# Shaping a minibinder for corrinoid adenosyltransferase

The target is corrinoid adenosyltransferase from Bacteroidota: MKIYSRKGDKGDTSLFNGKIVKKHNLRVDAYGTIDELNSFIGLLKDYIEDEKIKDLLNRIQIKLFSIGSFLSAINKEGELSNKVKIENIDIENIESEIDNFNKDLPKLKNFIIPGGHKPSSYSHVCRSICRRAERKISEINDESKINPLILPYVNRLSDLFFVLSRYLSFNDNANESYW

The starting minibinder is: DEERRRLFAERAEAMARKLMPGASPEARARFEEVMDRYRRQGDRVSDELYQEGLEAALEVMEEAERQ

Folding the sequences together gives this model.
């Protein structure tokens, strides 16, 4: 008895400048995914008491916002100064954090099944979204020049969220599940 | 598109306001001035003002992070 309305937006547009419209949609998808990631990092932070980890996540959120701002502010011609401030040190710092979290973790012999510890589970969610963001940004990079450090940074973040999920379980004496 | 862009800007503003006490008086003043202009446009915000708003928010965030 609920009648679904047929008057949804049916039009996909096939405009004469369809290439410009397609590039805009890719950017919208990309910064939307970055915004989603930032929101879940915020949720993850709500379950974290360690101030050093919260400070790390804050810095990541600011950098992700910078990336998202670049993706969202590119004009129709793609003529933006490259305002995103990503340097090699930003990537090296993420790698250093990965090494620090990983150093005392048991060696992994099987694939992990997410779940069983809320902070760890949210870090797994952040990893999944981060990987999706990387794919969307990669599509943009295939068609337009972007700052060459964005993709390495996002790629490394997915590794960080994986290791962090393990660290949070280990640090809180929670059990990991394996395949 | 325009709705997602507006939502992103609103979240940027919210984050900057949360972090604003840690930023310099100059960054705070610039942020507030740009946000006032942003709100006064009423219709679609120009690409230039949108970008200026994001830059002002980022400055606040980055300064607060360094404190």
């Amino acid at each position: 008895m609920k009648i679904y309305s047929r008057k949804g937006d049916k039009g996909d547009t096939s405009l004469f400048n369809g290439k410009i419209v397609k590039k805009h949609n890719l950017r919208v998808d990309a910064y939307g995914t970055i915004d989603e990631l930032n929101s879940f990092i915020g949720l993850l932070k709500d379950y974290i008491e360690d101030e050093k980890i919260k400070d790390l996540l804050n810095r990541i959120q600011i950098k992700l916002f910078s990336i998202g701002s670049f993706l969202s502010a590119i004009n129709k011609e793609g003529e933006l100064s490259n305002k995103v401030k990503i340097e090699n040190i930003d990537i090296e710092n993420i790698e250093s954090e990965i090494d620090n979290f990983n150093k005392d973790l048991p060696k992994l012999k099987n694939f992990i099944i997410p779940g069983g510890h809320k902070p760890s589970s949210y870090s797994h969610v952040c990893r999944s979204i981060c990987r999706r963001a990387e794919r969307k940004i990669s599509e943009i990079n295939d068609e337009s020049k972007i700052n060459p450090l964005i993709l390495p940074y996002v790629n490394r973040l997915s590794d960080l969220f994986f290791v962090l999920s393990r660290y949070l379980s280990f640090n809180d004496n929670a059990n990991e599940s394996y395949w | 598109d325009e709705e997602r862009r507006r939502l992103f800007a609103e979240r940027a503003e919210a984050m900057a306001r949360k972090l604003m006490p840690g930023a310099s008086p100059e960054a705070r003043a610039r942020f507030e001035e740009v946000m006032d202009r942003y709100r006064r446009q009423g219709d679609r915000v120009s690409d230039e003002l949108y970008q200026e708003g994001l830059e002002a928010a980022l400055e606040v965030m980055e300064e607060a992070e360094r404190q």

Every structure and change in binding described here is predicted, not measured.

## Where helices 1 and 3 meet the target

The first variant makes the binder edits F8L and E65A. F8, on helix 1, rests against the target's Y31, D35, F65, G68 and S69, while E65, on helix 3, touches target I62 and forms a salt bridge with R59. With these edits, engagement will likely be impaired. No reliable bound structure emerges, though losing a broad ring or a charge pair could be responsible.

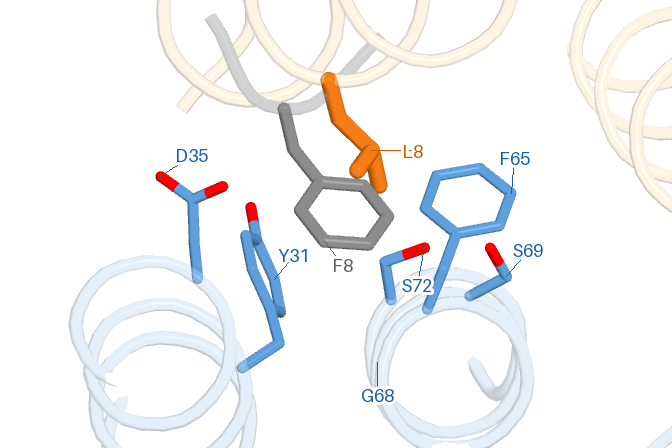
F8L beside Y31, F65 and S69, with the old side chain gray, the new one orange and target residues blue. Only one of the repeated predictions is pictured each time, with dashes for its possible hydrogen bonds; the description keeps to bonds found in a majority of the models.

Next come D1L and L58H. D1 only grazes the target's H24, V28 and Y31, whereas L58 lies against its F65 and S66. Predicted affinity drops sharply. The binder's placement is uncertain, but polar histidine may suit that surface poorly.

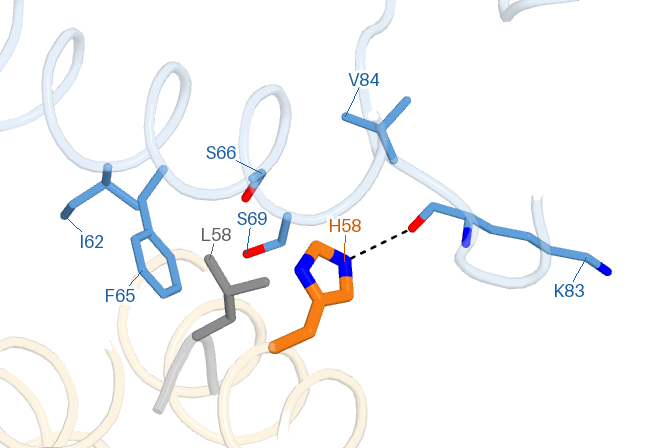
L58H beside target I62, F65 and S66.

D1N changes the same lightly engaged terminus, and M15L replaces a helix 1 methionine touching target Q61. The prediction is a setback, with no dependable model of the contacts to explain it.

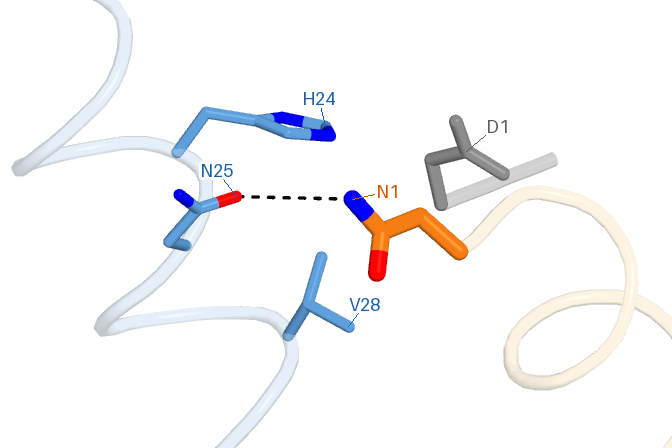
D1N near target H24, N25 and V28.

F8M, A12K and M61F all replace residues that touch target F65, with M61 also meeting I62. With these in place, predicted binding falls steeply. The bound arrangement is unresolved, so the lost ring, new charge and added bulk all remain suspects.

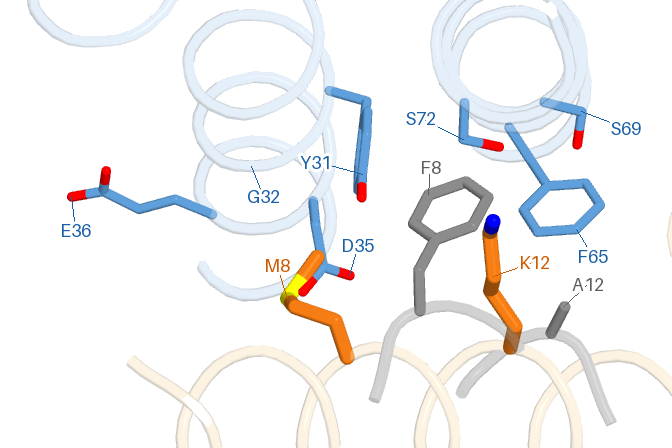
F8M and A12K, laid onto the earlier design's pose, near target Y31, D35 and F65.

E55W and L58W replace a salt bridge to target K83 and the leucine against target F65 and S66. The complex is predicted to be less stable. No trustworthy structure shows why, though the tryptophans may be too bulky. The starting sequence remains the working design.

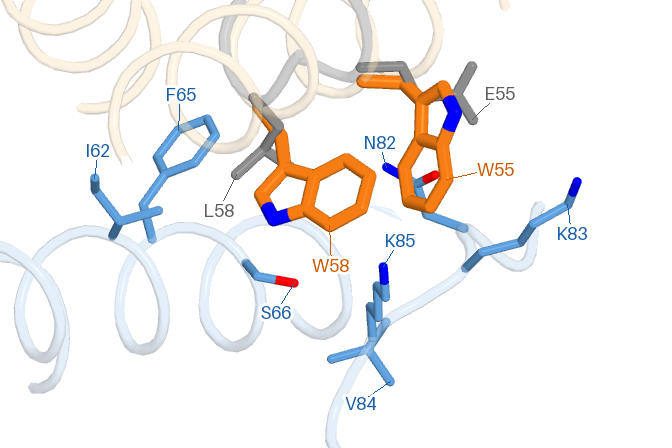
L58W and E55W beside target F65, S66 and K83.

## The patch around target I62 and the edges of helix 1

The next variant combines R5Q, M15F and E65M. R5 brushes target Y31, M15 touches Q61, and E65 meets R59 and I62. Engagement will likely be enhanced, and this becomes the working design.

Q5 now hydrogen bonds to the backbone of target S72. F15 spreads across the target's N58, Q61, I62 and F65, and M65 lies along N58, R59 and I62. Broader nonpolar packing plausibly outweighs the lost salt bridge, though no single edit can take the credit.

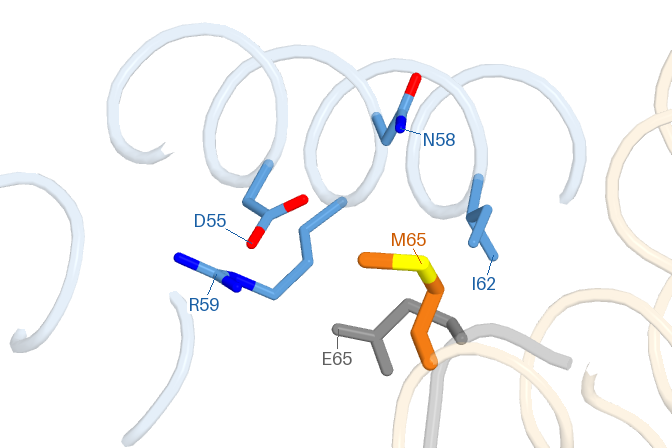
E65M beside target N58, R59 and I62.

E2R and A9L alter helix 1 positions with no lasting target contact. Predicted affinity goes up, and both edits are kept. Neither new residue settles against the target, so the contacts do not explain the gain.

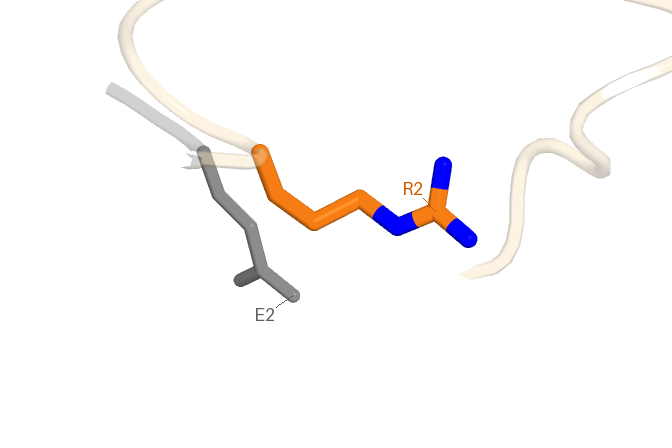
E2R, with no target residue close enough to draw.

Q5R and F15M restore starting residues at the bond to target S72 and the patch around I62, while L54I alters a leucine touching target S69. Together they are a predicted setback. R5 leans on target Y31 and I54 still meets S69, but neither M15 nor the binder's L19 reaches I62. Thinner packing there, or the missing hydrogen bond, may be the cost.

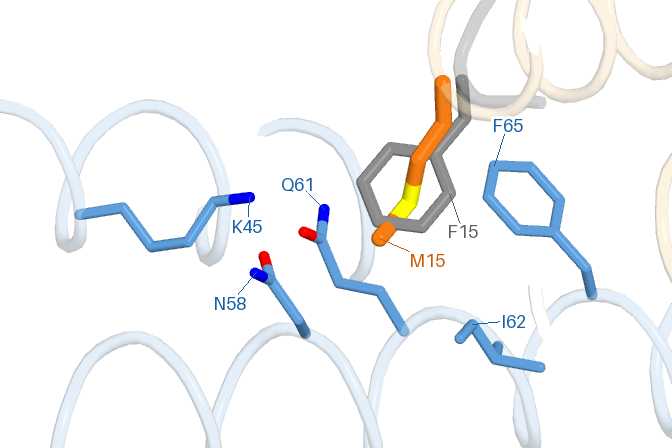
F15M beside target N58, Q61, I62 and F65.

R4G removes a side chain lying against target V28 and Y31, and Q67N shortens one touching target R59. With both in place, predicted binding stays about level, and neither is kept. G4 only skims Y31 and N67 has no stable contact, while binder D1 and Q5 gain backbone hydrogen bonds to target H24 and Y31. The old contacts may be dispensable, or the new ones may compensate.

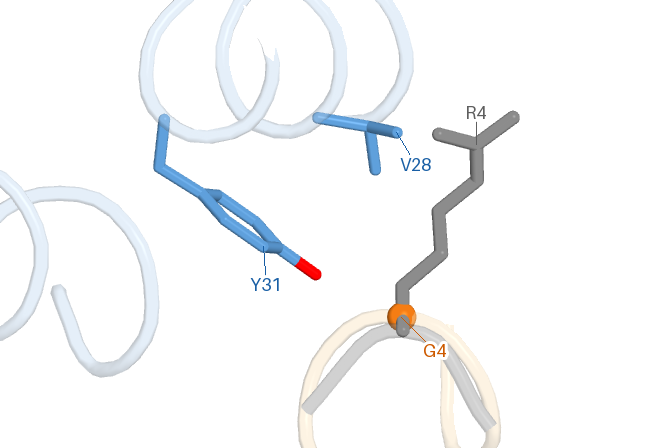
R4G near target V28 and Y31.

R4L changes that same arginine, and F15Y adds a hydroxyl to the ring covering the target's I62 patch. Following these edits, the modelled complex is much less stable. L4 retains contact with Y31. Y15 hydrogen bonds to target K45 and Q61 and still touches F65, but leaves N58 and I62, suggesting that polar bonds are a poor trade for that packing.

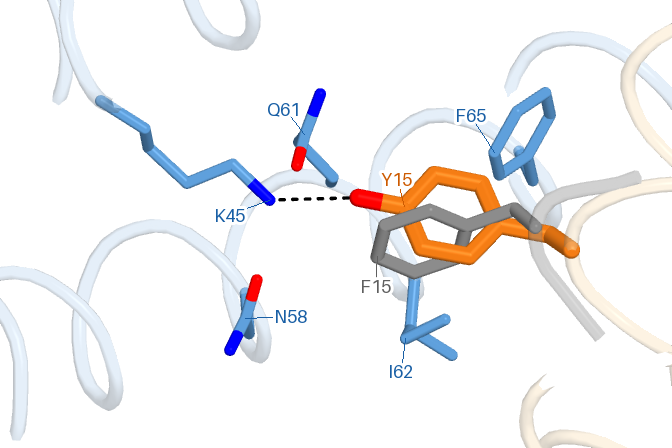
F15Y beside target K45, Q61 and I62.

## Along the target helix from N58 to S72

F15N, Y50W and E55F replace the ring over target I62, a hydrogen bond to S72 and the salt bridge to K83. If the binder takes these on, engagement will likely be severely impaired. N15 touches only target F65, W50 meets Y31 and S72, and F55 meets S69. The binder also shifts and loses Q5's hydrogen bond, perhaps because several anchors change at once.

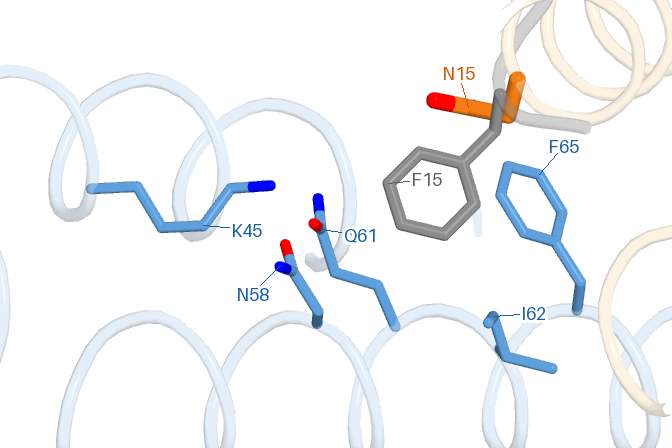
F15N beside target N58, I62 and F65.

A12Y enlarges the alanine against target F65, and E62M removes a salt bridge to target K85. Computed affinity is far lower. M62 touches the target's I62 and K85, and Y12 hydrogen bonds to the backbone of F65 and S69. However, binder F8 loses both F65 and S69, and Q5 loses its bond to S72. The tyrosine seems to crowd its neighbor one helical turn away.

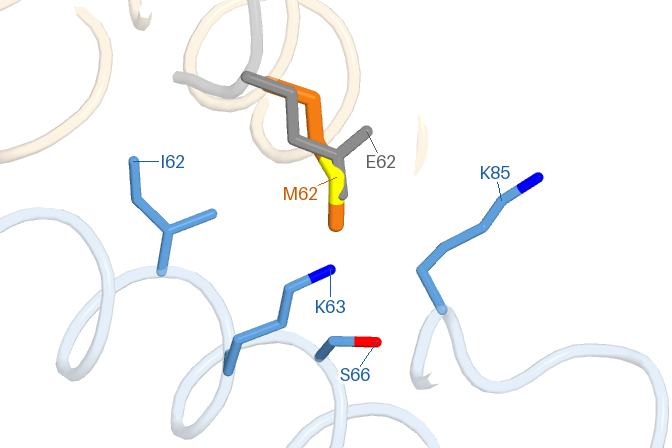
E62M beside target I62 and K85.

F15L trims the side chain over the target's I62 patch, while Y50F removes the hydroxyl from a tyrosine bonded to target S72. The prediction is a major setback. L15 keeps only F65, F50 hardly reaches S72, and binder L19 loses I62. Binder Q51 gains hydrogen bonds to target S69 and S72, apparently too little to compensate.

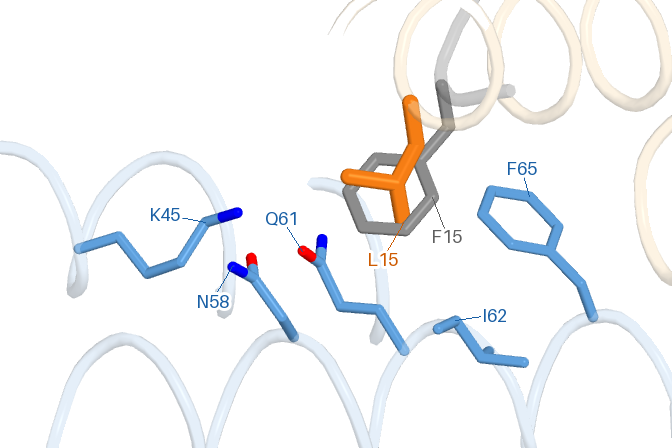
F15L beside target Q61, I62 and F65.

A12M lengthens the alanine touching target F65, and R66E reverses a charge with no persistent target contact. With these in place, predicted binding rises, and both join the working design. M12 still meets F65, and E66 stays unengaged. Flexible methionine may fill space that tyrosine overcrowds, although the charge change could also contribute.

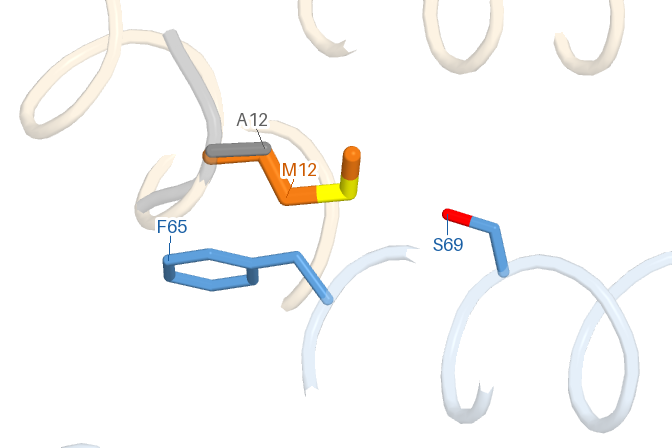
A12M beside target F65 and S69.

E48K changes a residue with no regular target partner, and L58E replaces the leucine against target F65 and S66. The resulting complex is predicted to be far less stable. K48 remains free, while E58 hydrogen bonds to S66 but loses F65. A carboxylate is probably a poor cover for that aromatic surface.

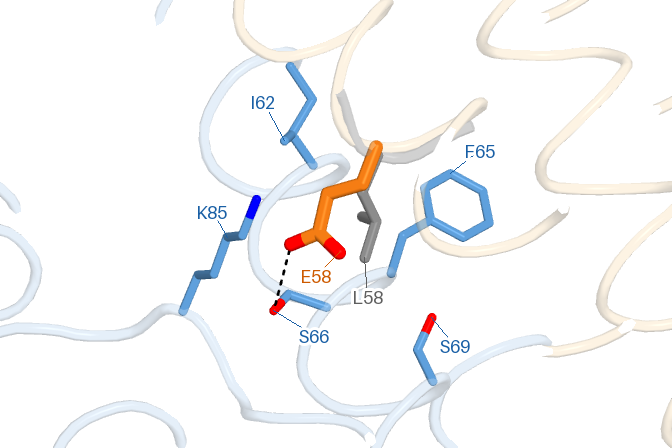
L58E beside target F65 and S66.

F15T shrinks the residue spanning the target's I62 patch, and E55W replaces the charged partner of target K83. Engagement will likely be weakened. W55 rests on target S69 and K83, but T15 reaches only F65, and binder L19 and M65 both lose I62. The ring at position 15 may help seat the residues around it.

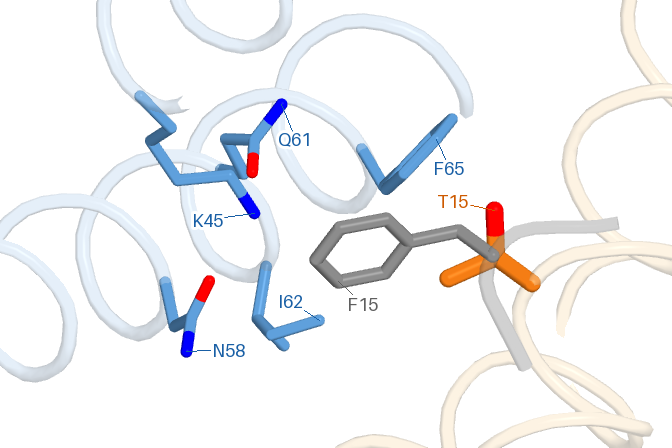
F15T beside target N58, I62 and F65.

F15D puts a charge on that same patch, while E48L alters an unengaged position. Expected affinity drops a long way. L48 finds no partner and D15 touches only target F65. Binder L19 loses I62 and E55 loses its salt bridge. Aspartate is probably too short and too costly to shield from water.

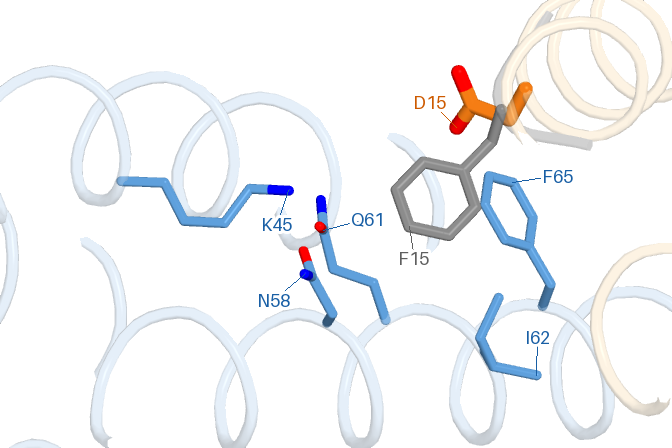
F15D beside target Q61, I62 and F65.

F8L and F15E replace the rings that flank target F65, one reaching toward Y31 and the other toward I62. The modelled complex is much less stable. L8 only brushes its surroundings, E15 keeps just F65, and L19 again loses I62. A new hydrogen bond from binder D1 to target Y31 seems unable to replace the aromatic packing.

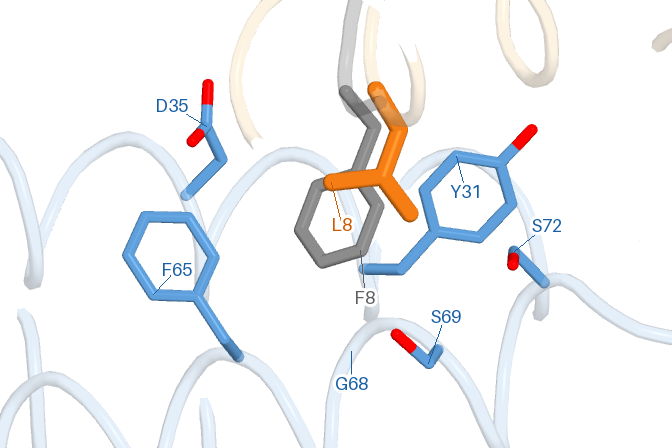
F8L beside target Y31, D35, G68 and S69.

## What the target wants

The best design carries E2R, R5Q, A9L, A12M, M15F, E65M and R66E. It has a confidently modelled interface and is predicted to bind far better than the start.

Its sequence is: DRERQRLFLERMEAFARKLMPGASPEARARFEEVMDRYRRQGDRVSDELYQEGLEAALEVMEEAMEQ

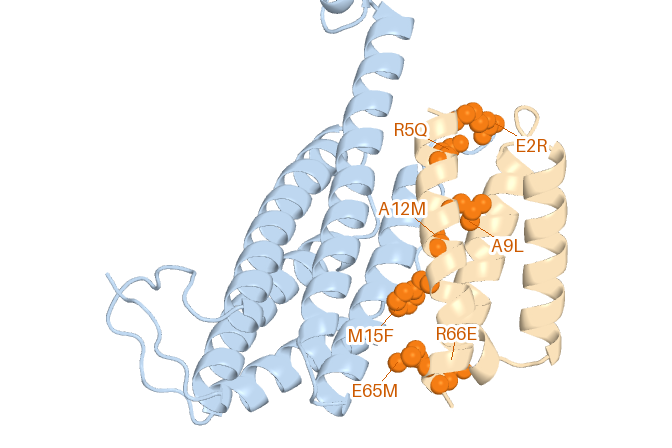
The final complex, with the target pale blue, the binder pale orange and side chains that differ from the start as orange spheres.

The predictions favor a nonpolar face around the target's I62 and F65. On binder helix 1, that means phenylalanine at positions 8 and 15, supported by M12 and L19. On helix 3, it means leucine at 58 and methionine at 61 and 65. At the rim, the favored design bonds Q5 and Y50 to target S72 and pairs E55 with target K83.

The predictions disfavor smaller residues at binder position 8, lysine or tyrosine at 12, and polar or oversized residues at 58. At 15, every variant that gives up phenylalanine fares worse, even with tyrosine or leucine. Because the edits come in groups, these preferences are inferences, but they repeatedly favor preserving the central packing over trading it for new hydrogen bonds.